# A nanobody on the helical face of a CHCH domain-containing protein

The surface covered by this nanobody was a helical face of a CHCH domain-containing protein from flowering plants (Mesangiospermae), where charged side chains lay among hydrophobic ones. All structures and outcomes described here were computed, and none was measured.

Target sequence, possibly one domain of the protein: MDSTMDVSGEPIPTSSVLMAAAKHIGTRCRGENIAFLKCKKDDPNPEKCLDKGRQVTECVLHLLRDLHQNCSKEMDAYAGCMYYHTNEFELCRKEQQAFEKACPF

Starting nanobody: EVQLQESGGGLVQAGGSLRLSCAASGRTSNLLLMGWFRQAPGKEREFVAEITWSGKYTYYADSVKGRFTISRDNAKNTVYLQMNSLKPEDTAVYYCAAANLVLLRYQYWGQGTQVTVSS

Backbone model:
């Protein structure tokens, strides 16, 4: 019953994967993030903003799938480096540059 | 919980088309993804296509890109798979599946519908 990579095709996002893709997320999901934050500002009841939060999650997951399809080796190398160094960006500059070249913002 | 019901499978000649439907019922309010998987005899189940709950994003396996299209009804509880230019290697049991917002995994599955593509 546990996950098989063959069937599901995509890993569950981790802190290091999300940090590795942070610039891509900030660029490509900007509208969804703004809409969610605006909803929270206008109404702090978390149930009122469920749809906006779902839209952020949908955008992020779609982006991560796109990155895995187009530059999985570079992304895995950068995210792995970030995991090993506890998200220290300066220690993973080579991996970051390769990833951003393979998948521009 | 969530119940998924597929329909639309059958026998079709190579080059033909079929449209699969998947109706979702039950507690659908926290679903995130709906998708299609397939399993040929003696093989592992493989991903075919997925669509987000909003309908905004789609994703396809390389083997079906350009031939299959996943879509949602505006009523939000039915997902379709339009299968064009079918090949004998598309022969499989097709399963509808859904993932919720919390687990981010496909945890709800239909019973499957048989698609057979004859040469």
């Amino acid at each position: 019953m546990d996950s098989t990579m063959d069937v599901s095709g995509e890993p569950i996002p981790t802190s290091s994967v999300l940090m590795a893709a942070a610039k891509h997320i900030g660029t490509r999901c900007r509208g969804e993030n703004i809409a969610f934050l605006k909803c929270k500002k206008d109404d702090p009841n978390p149930e009122k903003c469920l749809d906006k939060g779902r839209q952020v999650t949908e955008c992020v997951l779609h982006l991560l799938r796109d990155l895995h399809q187009n530059c999985s080796k570079e992304m895995d190398a950068y995210a792995g480096c970030m995991y090993y160094h506890t998200n220290e960006f300066e220690l993973c500059r080579k991996e970051q540059q390769a990833f951003e070249k393979a998948c521009p913002f | 919980e969530v119940q998924l019901q597929e329909s639309g499978g059958g026998l079709v000649q190579a080059g033909g088309s079929l449209r699969l439907s998947c109706a979702a019922s039950g507690r659908t309010s926290n679903l995130l993804l709906m998708g299609w998987f397939r399993q040929a005899p003696g093989k592992e189940r493989e991903f075919v296509a997925e669509i987000t709950w909003s309908g905004k994003y789609t994703y396809y396996a390389d083997s079906v890109k350009g031939r299959f299209t996943i879509s949602r009804d505006n009523a939000k509880n039915t997902v379709y798979l339009q299968m064009n230019s079918l090949k004998p290697e598309d022969t499989a049991v097709y399963y509808c599946a859904a993932a919720n917002l919390v687990l981010l995994r496909y945890q709800y599955w239909g019973q499957g519908t048989q698609v057979t593509v004859s040469s």

Residues are numbered sequentially along each chain, not by an antibody scheme. At the start, the binder's CDR1 and CDR3 loops met target R54 and T57, with CDR1 also reaching L61. CDR2 ran along the target helix from R54 to Q69 and touched E32 on a neighbouring helix. Each round edited the running best, initially this starting design, and was compared with it.

## The binder's loops along the helix

Round 1 changed L to D at position 32 and S to D at position 54. Our calculations indicated that the pair disfavored complex formation. Binder L32, in CDR1, had packed against target T57 and L61, while binder S54, in CDR2, had hydrogen-bonded to target E58. The variant could not be placed reliably on the target. A carboxylate beside a leucine and another beside a glutamate were both plausible liabilities, but their effects could not be separated.

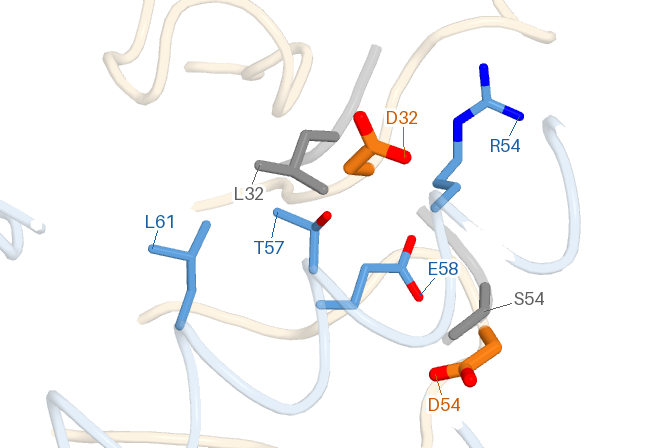
L to D at position 32 and S to D at position 54 near target R54, T57, E58 and L61, with old side chains in gray, new ones in orange and target residues in blue. Throughout, dashed lines are the polar contacts of just the one model drawn; the text goes by what most predictions agree on, which may be fewer bonds.

Round 2 made two CDR1 edits, L to R at position 31 and L to V at position 33, which were predicted to be detrimental to binding. Binder L31 had made a backbone hydrogen bond to target R54, and binder L33 had only grazed target R65. No dependable arrangement of the complex emerged. The new arginine may have been repelled by target R54, although the valine could also have contributed.

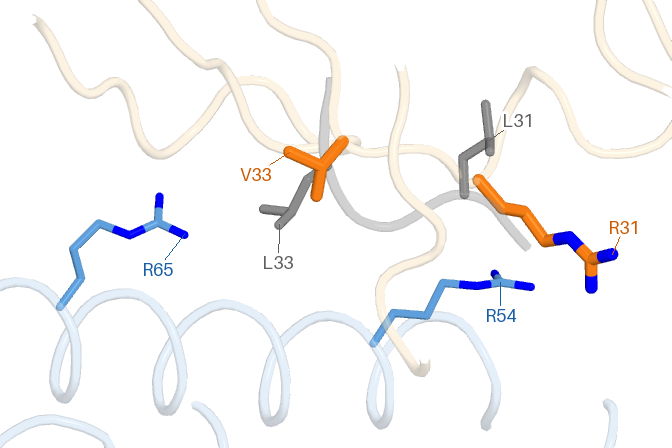
L to R at position 31 and L to V at position 33, with target R54 and R65.

In round 3, W to E at position 53 and R to Y at position 105 were expected to lower affinity. Binder W53, in CDR2, had rested on target R54 and made a backbone hydrogen bond to target E58, whereas binder R105, in CDR3, had no consistent partner. The variant's placement was uncertain. One possible cause was the negative charge introduced near target E58.

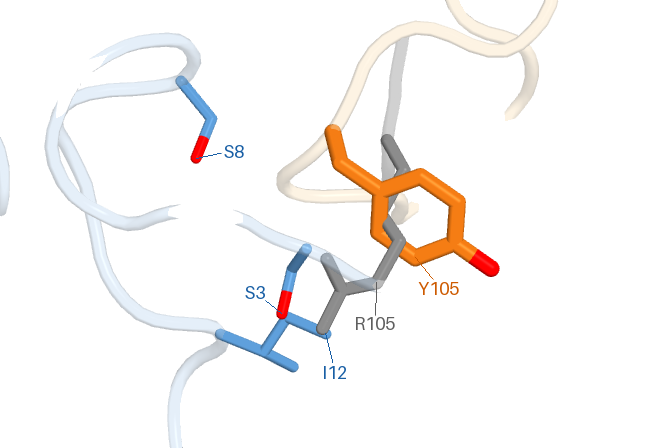
R to Y at position 105, laid onto the earlier design's pose, with target S3, S8 and I12.

Round 4 combined W to Q at position 53 with T to R at position 58, yielding a binder predicted to grip about as firmly as the running best. Binder Q53 still lay against target R54, but the backbone bond to target E58 disappeared and the binder shifted. Binder T58 had brushed target H62, and its replacement found no regular contact. Position 53 apparently did not require an aromatic ring, at least in this pairing. Neither edit was kept.

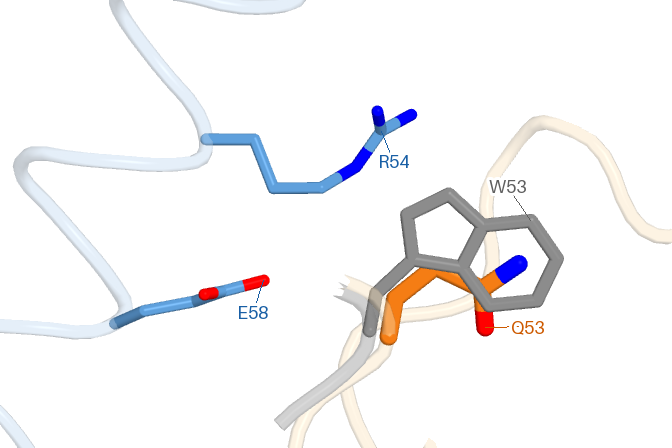
W to Q at position 53, with target R54 and E58.

Round 5 introduced S to R at position 29 and Y to P at position 57, which weakened predicted binding. Binder S29, in CDR1, had made a backbone hydrogen bond to target R54. Binder Y57, in CDR2, had covered target E58, C59 and H62 and hydrogen-bonded to E32. The model found no convincing fit for the variant. Proline removed a broad ring and constrained the backbone, while arginine brought like charge toward target R54, so either might have been responsible.

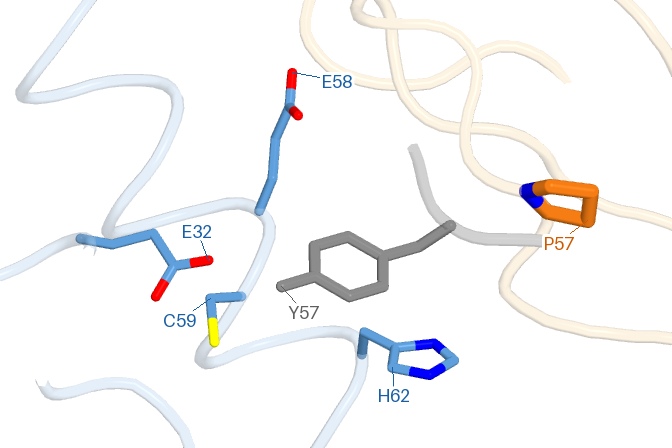
Y to P at position 57, laid onto the earlier design's pose, with target E32, E58, C59 and H62.

## The N-terminal loop and the groove between helices

Round 6 changed N to R at position 30 and Y to F at position 106. The calculations indicated that this favored complex formation. In CDR1, position 30 traded a faint contact with target R54 for an equally faint one with L50. In CDR3, binder Y106 had lacked a stable partner, but F106 settled against E10 in the target's N-terminal loop. Binder F37, in the framework, also gained a contact with target S8, while binder Y59 lost its contact with target Q69.

The benefit probably came from engaging that loop, though neither edit was tested alone. Both were carried forward in the new running best.

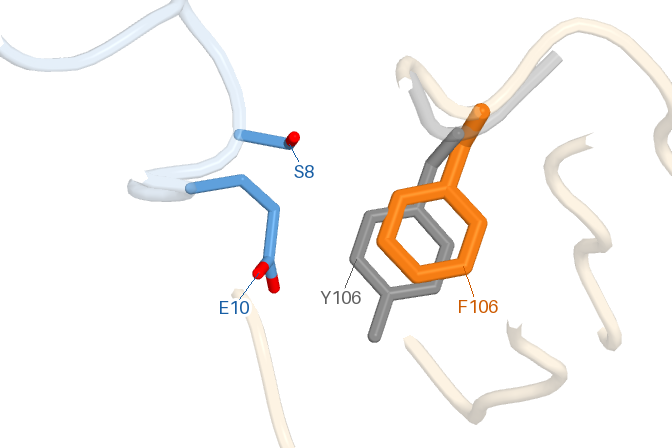
Y to F at position 106, with target S8 and E10.

In round 7, Y to V at position 57 was predicted to be strongly detrimental to binding. The binder's tyrosine had spread across target E58, C59 and H62, and with valine the complex no longer took a well-defined form. This single edit suggested that hydrophobic character was not enough here, and that the ring's reach and flat surface mattered.

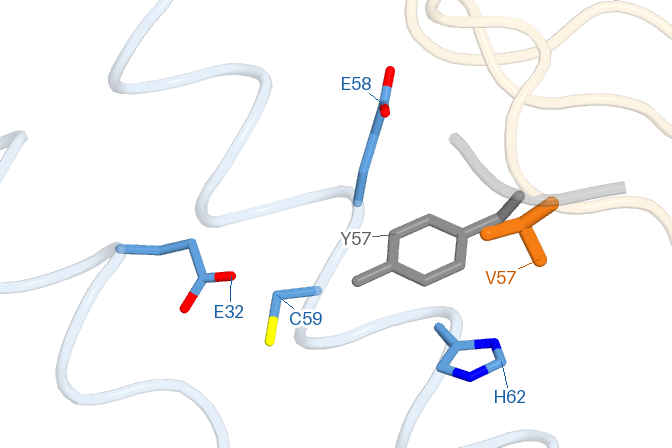
Y to V at position 57, with target E32, E58, C59 and H62.

Round 8 changed K to R at position 56, in CDR2, and was expected to leave affinity essentially intact. Both side chains formed a salt bridge with target E32. A long, positively charged residue seemed to be sufficient, with no clear advantage from arginine's broader head group. The lysine stayed.

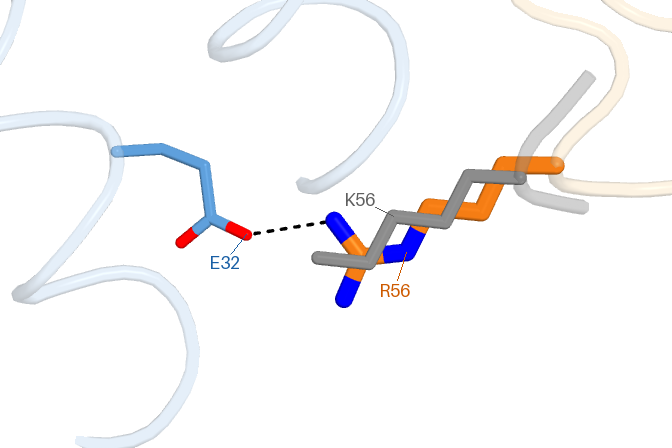
K to R at position 56, with target E32.

In round 9, L to E at position 104 yielded a binder predicted to hold the target less firmly than the running best. Binder L104, in CDR3, had packed against target P13, and the glutamate variant had no trustworthy placement. A charged group was probably a poor match for the proline's nonpolar ring, since it would have had to shed water without an evident partner.

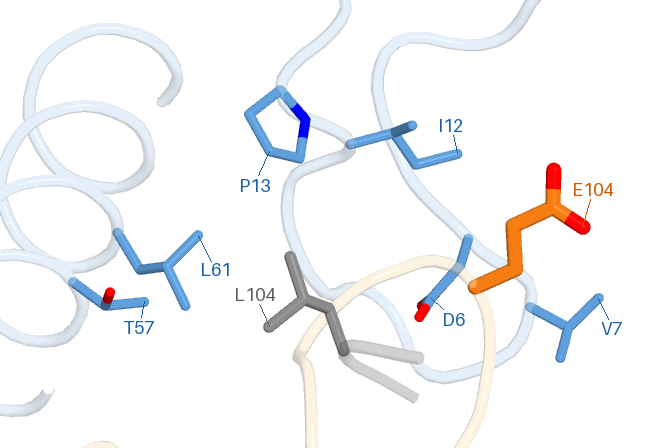
L to E at position 104, laid onto the earlier design's pose, with target D6, V7, I12, P13, T57 and L61.

Round 10 changed Y to S at position 57, which greatly weakened predicted binding. The binder's packing on target E58, C59 and H62 again gave way to an unresolved complex. Serine retained a hydroxyl but had neither the length nor the surface of tyrosine. Together with the valine and proline variants, this pointed to a need for the large ring.

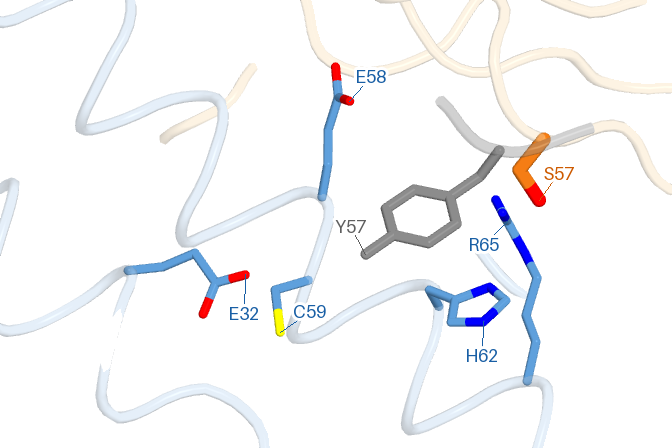
Y to S at position 57, with target E32, E58, C59, H62 and R65.

## CDR1 between the helix and the loop

Round 11 paired L to Q at position 32 with L to Y at position 33. By our calculations, the pair disfavored complex formation. Binder Q32 hydrogen-bonded to the backbone of target R54 and packed on R54 and T57, but gave up the leucine's contact with L61. Binder Y33 leaned on target E10, which L33 had only skimmed. In CDR3, binder L104 took over a contact with target T57 from binder L101.

The new contacts thus brought no net benefit. Losing nonpolar packing on target L61 may have outweighed them, which would also fit the aspartate in round 1, although position 32 was never edited alone.

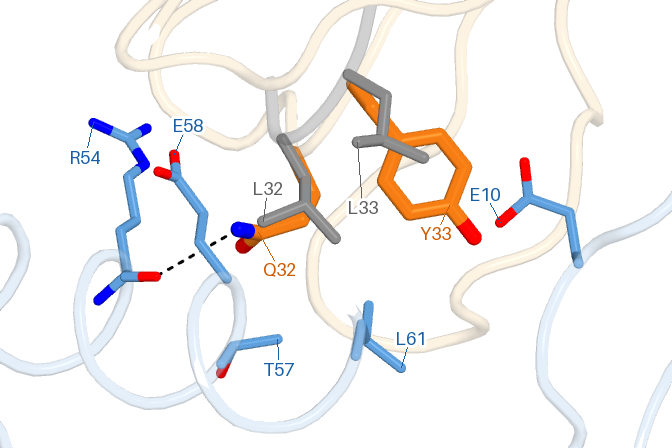
L to Q at position 32 and L to Y at position 33, with target E10, R54, T57, E58 and L61.

In round 12, L to K at position 33 and R to Q at position 105 were predicted to be highly beneficial for binding. Binder K33 turned a marginal contact with target E10 into a salt bridge. Binder position 105 remained in only light contact with target D6. The salt bridge was the likelier explanation, because lysine could complement a charge that leucine, valine and tyrosine could not, but the glutamine's share was not isolated. This variant became the running best.

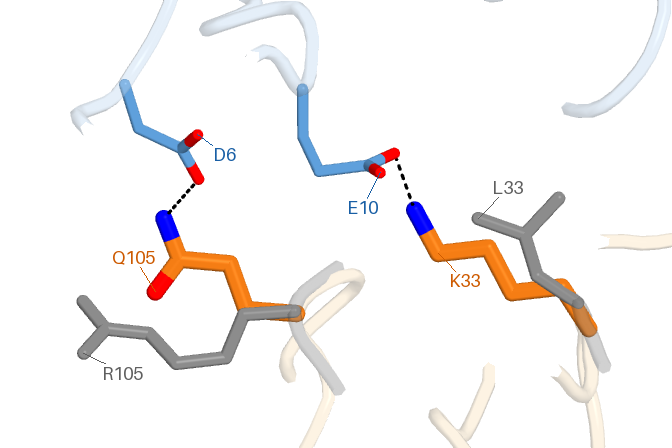
L to K at position 33 and R to Q at position 105, with target D6 and E10.

## CDR2 around target E58

In round 13, S to Y at position 54 was expected to lower affinity sharply. Binder S54 had hydrogen-bonded to target E58 through both backbone and side chain. The tyrosine instead bonded to target D51 and packed against D51, R54, Q55 and E58. Both of serine's bonds were lost, as was one between binder T52 and target E58. The bulky ring seemed to disrupt a close polar network that extra packing could not replace.

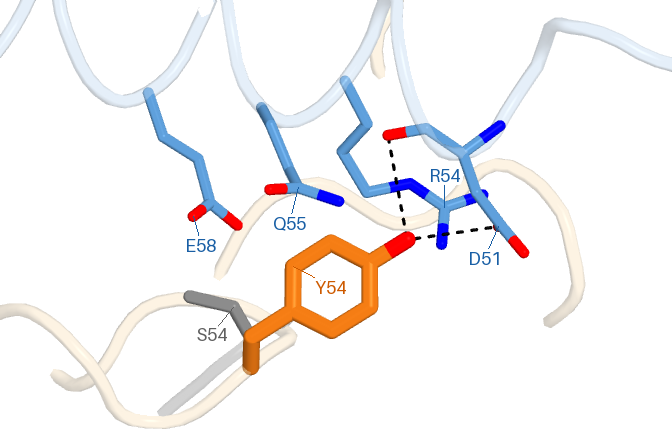
S to Y at position 54, with target D51, R54, Q55 and E58.

Round 14 combined S to T at position 54 with L to I at position 104, giving a binder predicted to grip about as firmly as the running best. Binder T54 preserved both hydrogen bonds to target E58 and added some packing against it. Binder I104 met target L61, whereas the leucine had by then only skirted target P13 and T57. Each edit conserved the chemistry of its position, which probably explained the tolerance. Neither was adopted.

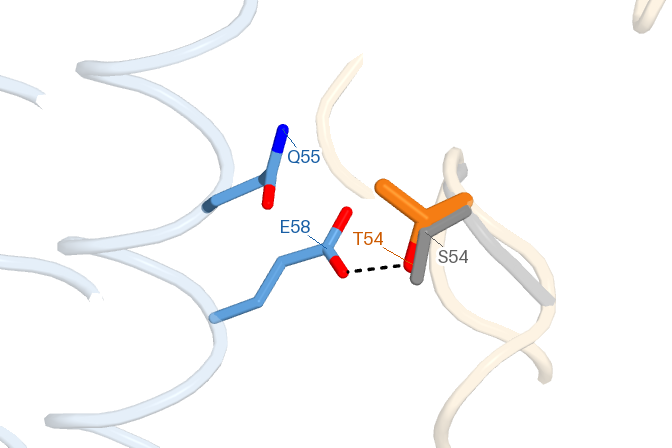
S to T at position 54, with target Q55 and E58.

Round 15 changed S to P at position 54 and L to D at position 104, which severely weakened predicted binding. No credible complex was modelled. Proline had neither a backbone NH nor a hydroxyl to donate to target E58, and aspartate put a charge where the binder's leucine had lightly touched target P13 and T57. Both explanations agreed with earlier rounds, but the blame could not be divided.

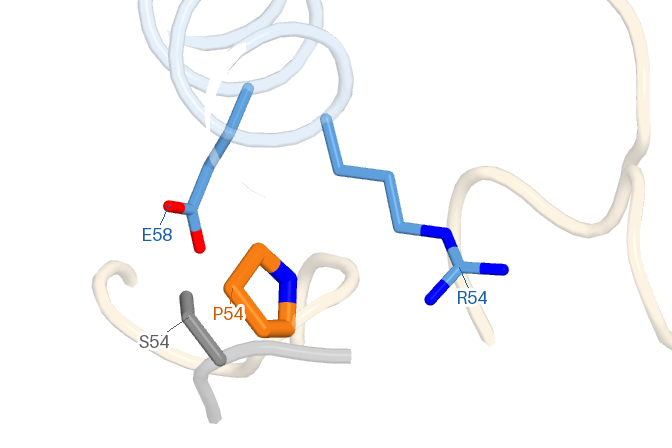
S to P at position 54, with target R54 and E58.

Round 16 changed T to K at position 52, and the calculations indicated that this favored complex formation. Binder T52 had hydrogen-bonded to target E58 and packed against it. The lysine gave up that bond, but lay along target E58 and L61 and formed a salt bridge with E10. Binder F106 also gained a contact with target V7. These gains apparently outweighed both the lost bond and the lysine's closeness to the like-charged target R65, and the edit was kept.

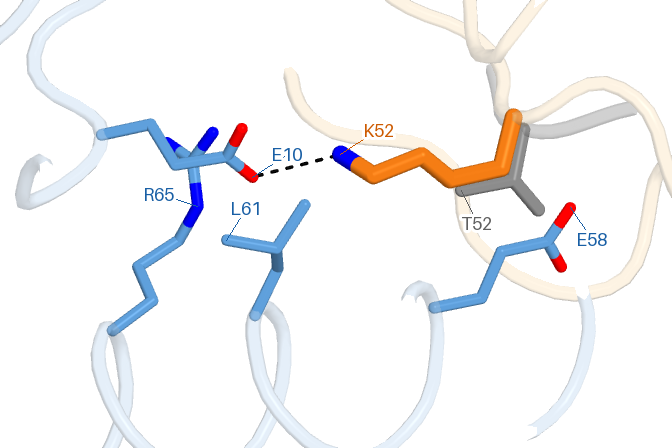
T to K at position 52, with target E10, E58, L61 and R65.

## The whole interface

The best design overall carried N to R at position 30, L to K at position 33, T to K at position 52, R to Q at position 105 and Y to F at position 106. It had a confidently modelled interface and was predicted to bind far better than the starting nanobody.

Final nanobody: EVQLQESGGGLVQAGGSLRLSCAASGRTSRLLKMGWFRQAPGKEREFVAEIKWSGKYTYYADSVKGRFTISRDNAKNTVYLQMNSLKPEDTAVYYCAAANLVLLQFQYWGQGTQVTVSS

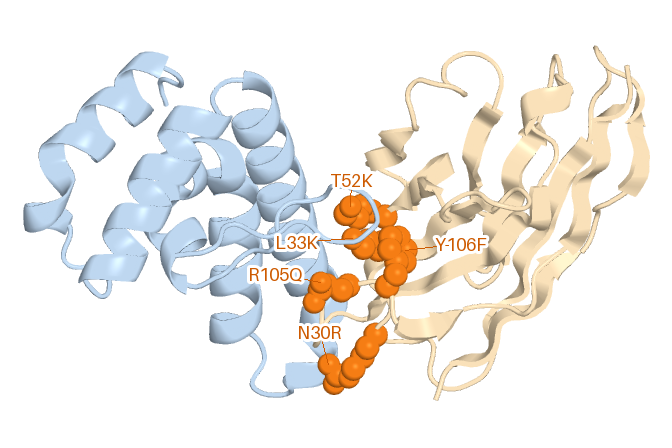
The whole final complex, with the target in pale blue, the binder in pale orange and the side chains that differ from the start as orange spheres.

The predictions favored a binder that held the helical face while also engaging the acidic N-terminal loop. On the helices, they favored a large aromatic residue at binder position 57, over target E58, C59 and H62, and a small hydroxyl residue, serine or threonine, at position 54 to bond with target E58. Lysine or arginine suited position 56, opposite target E32. Leucine appeared to suit position 32, against target T57 and L61, and leucine or isoleucine position 104. Binder S29, W53 and L101 held target R54, and binder E50 and Y59 held target R65.

Toward the loop, the predictions favored lysines at binder positions 33 and 52. In the final model both paired with target E10, and K33 also reached D6. Binder F37, F47 and F106 packed around target V7 and S8, with binder Q105 against target D6 and I12.

The predictions argued against shrinking binder position 57, placing a bulky ring or proline at 54, and putting an acid at 104. Less certainly, since these edits came only in pairs, they disfavored acids at binder positions 53 and 54, polar replacements at 32, and arginines at 29 and 31, near target R54.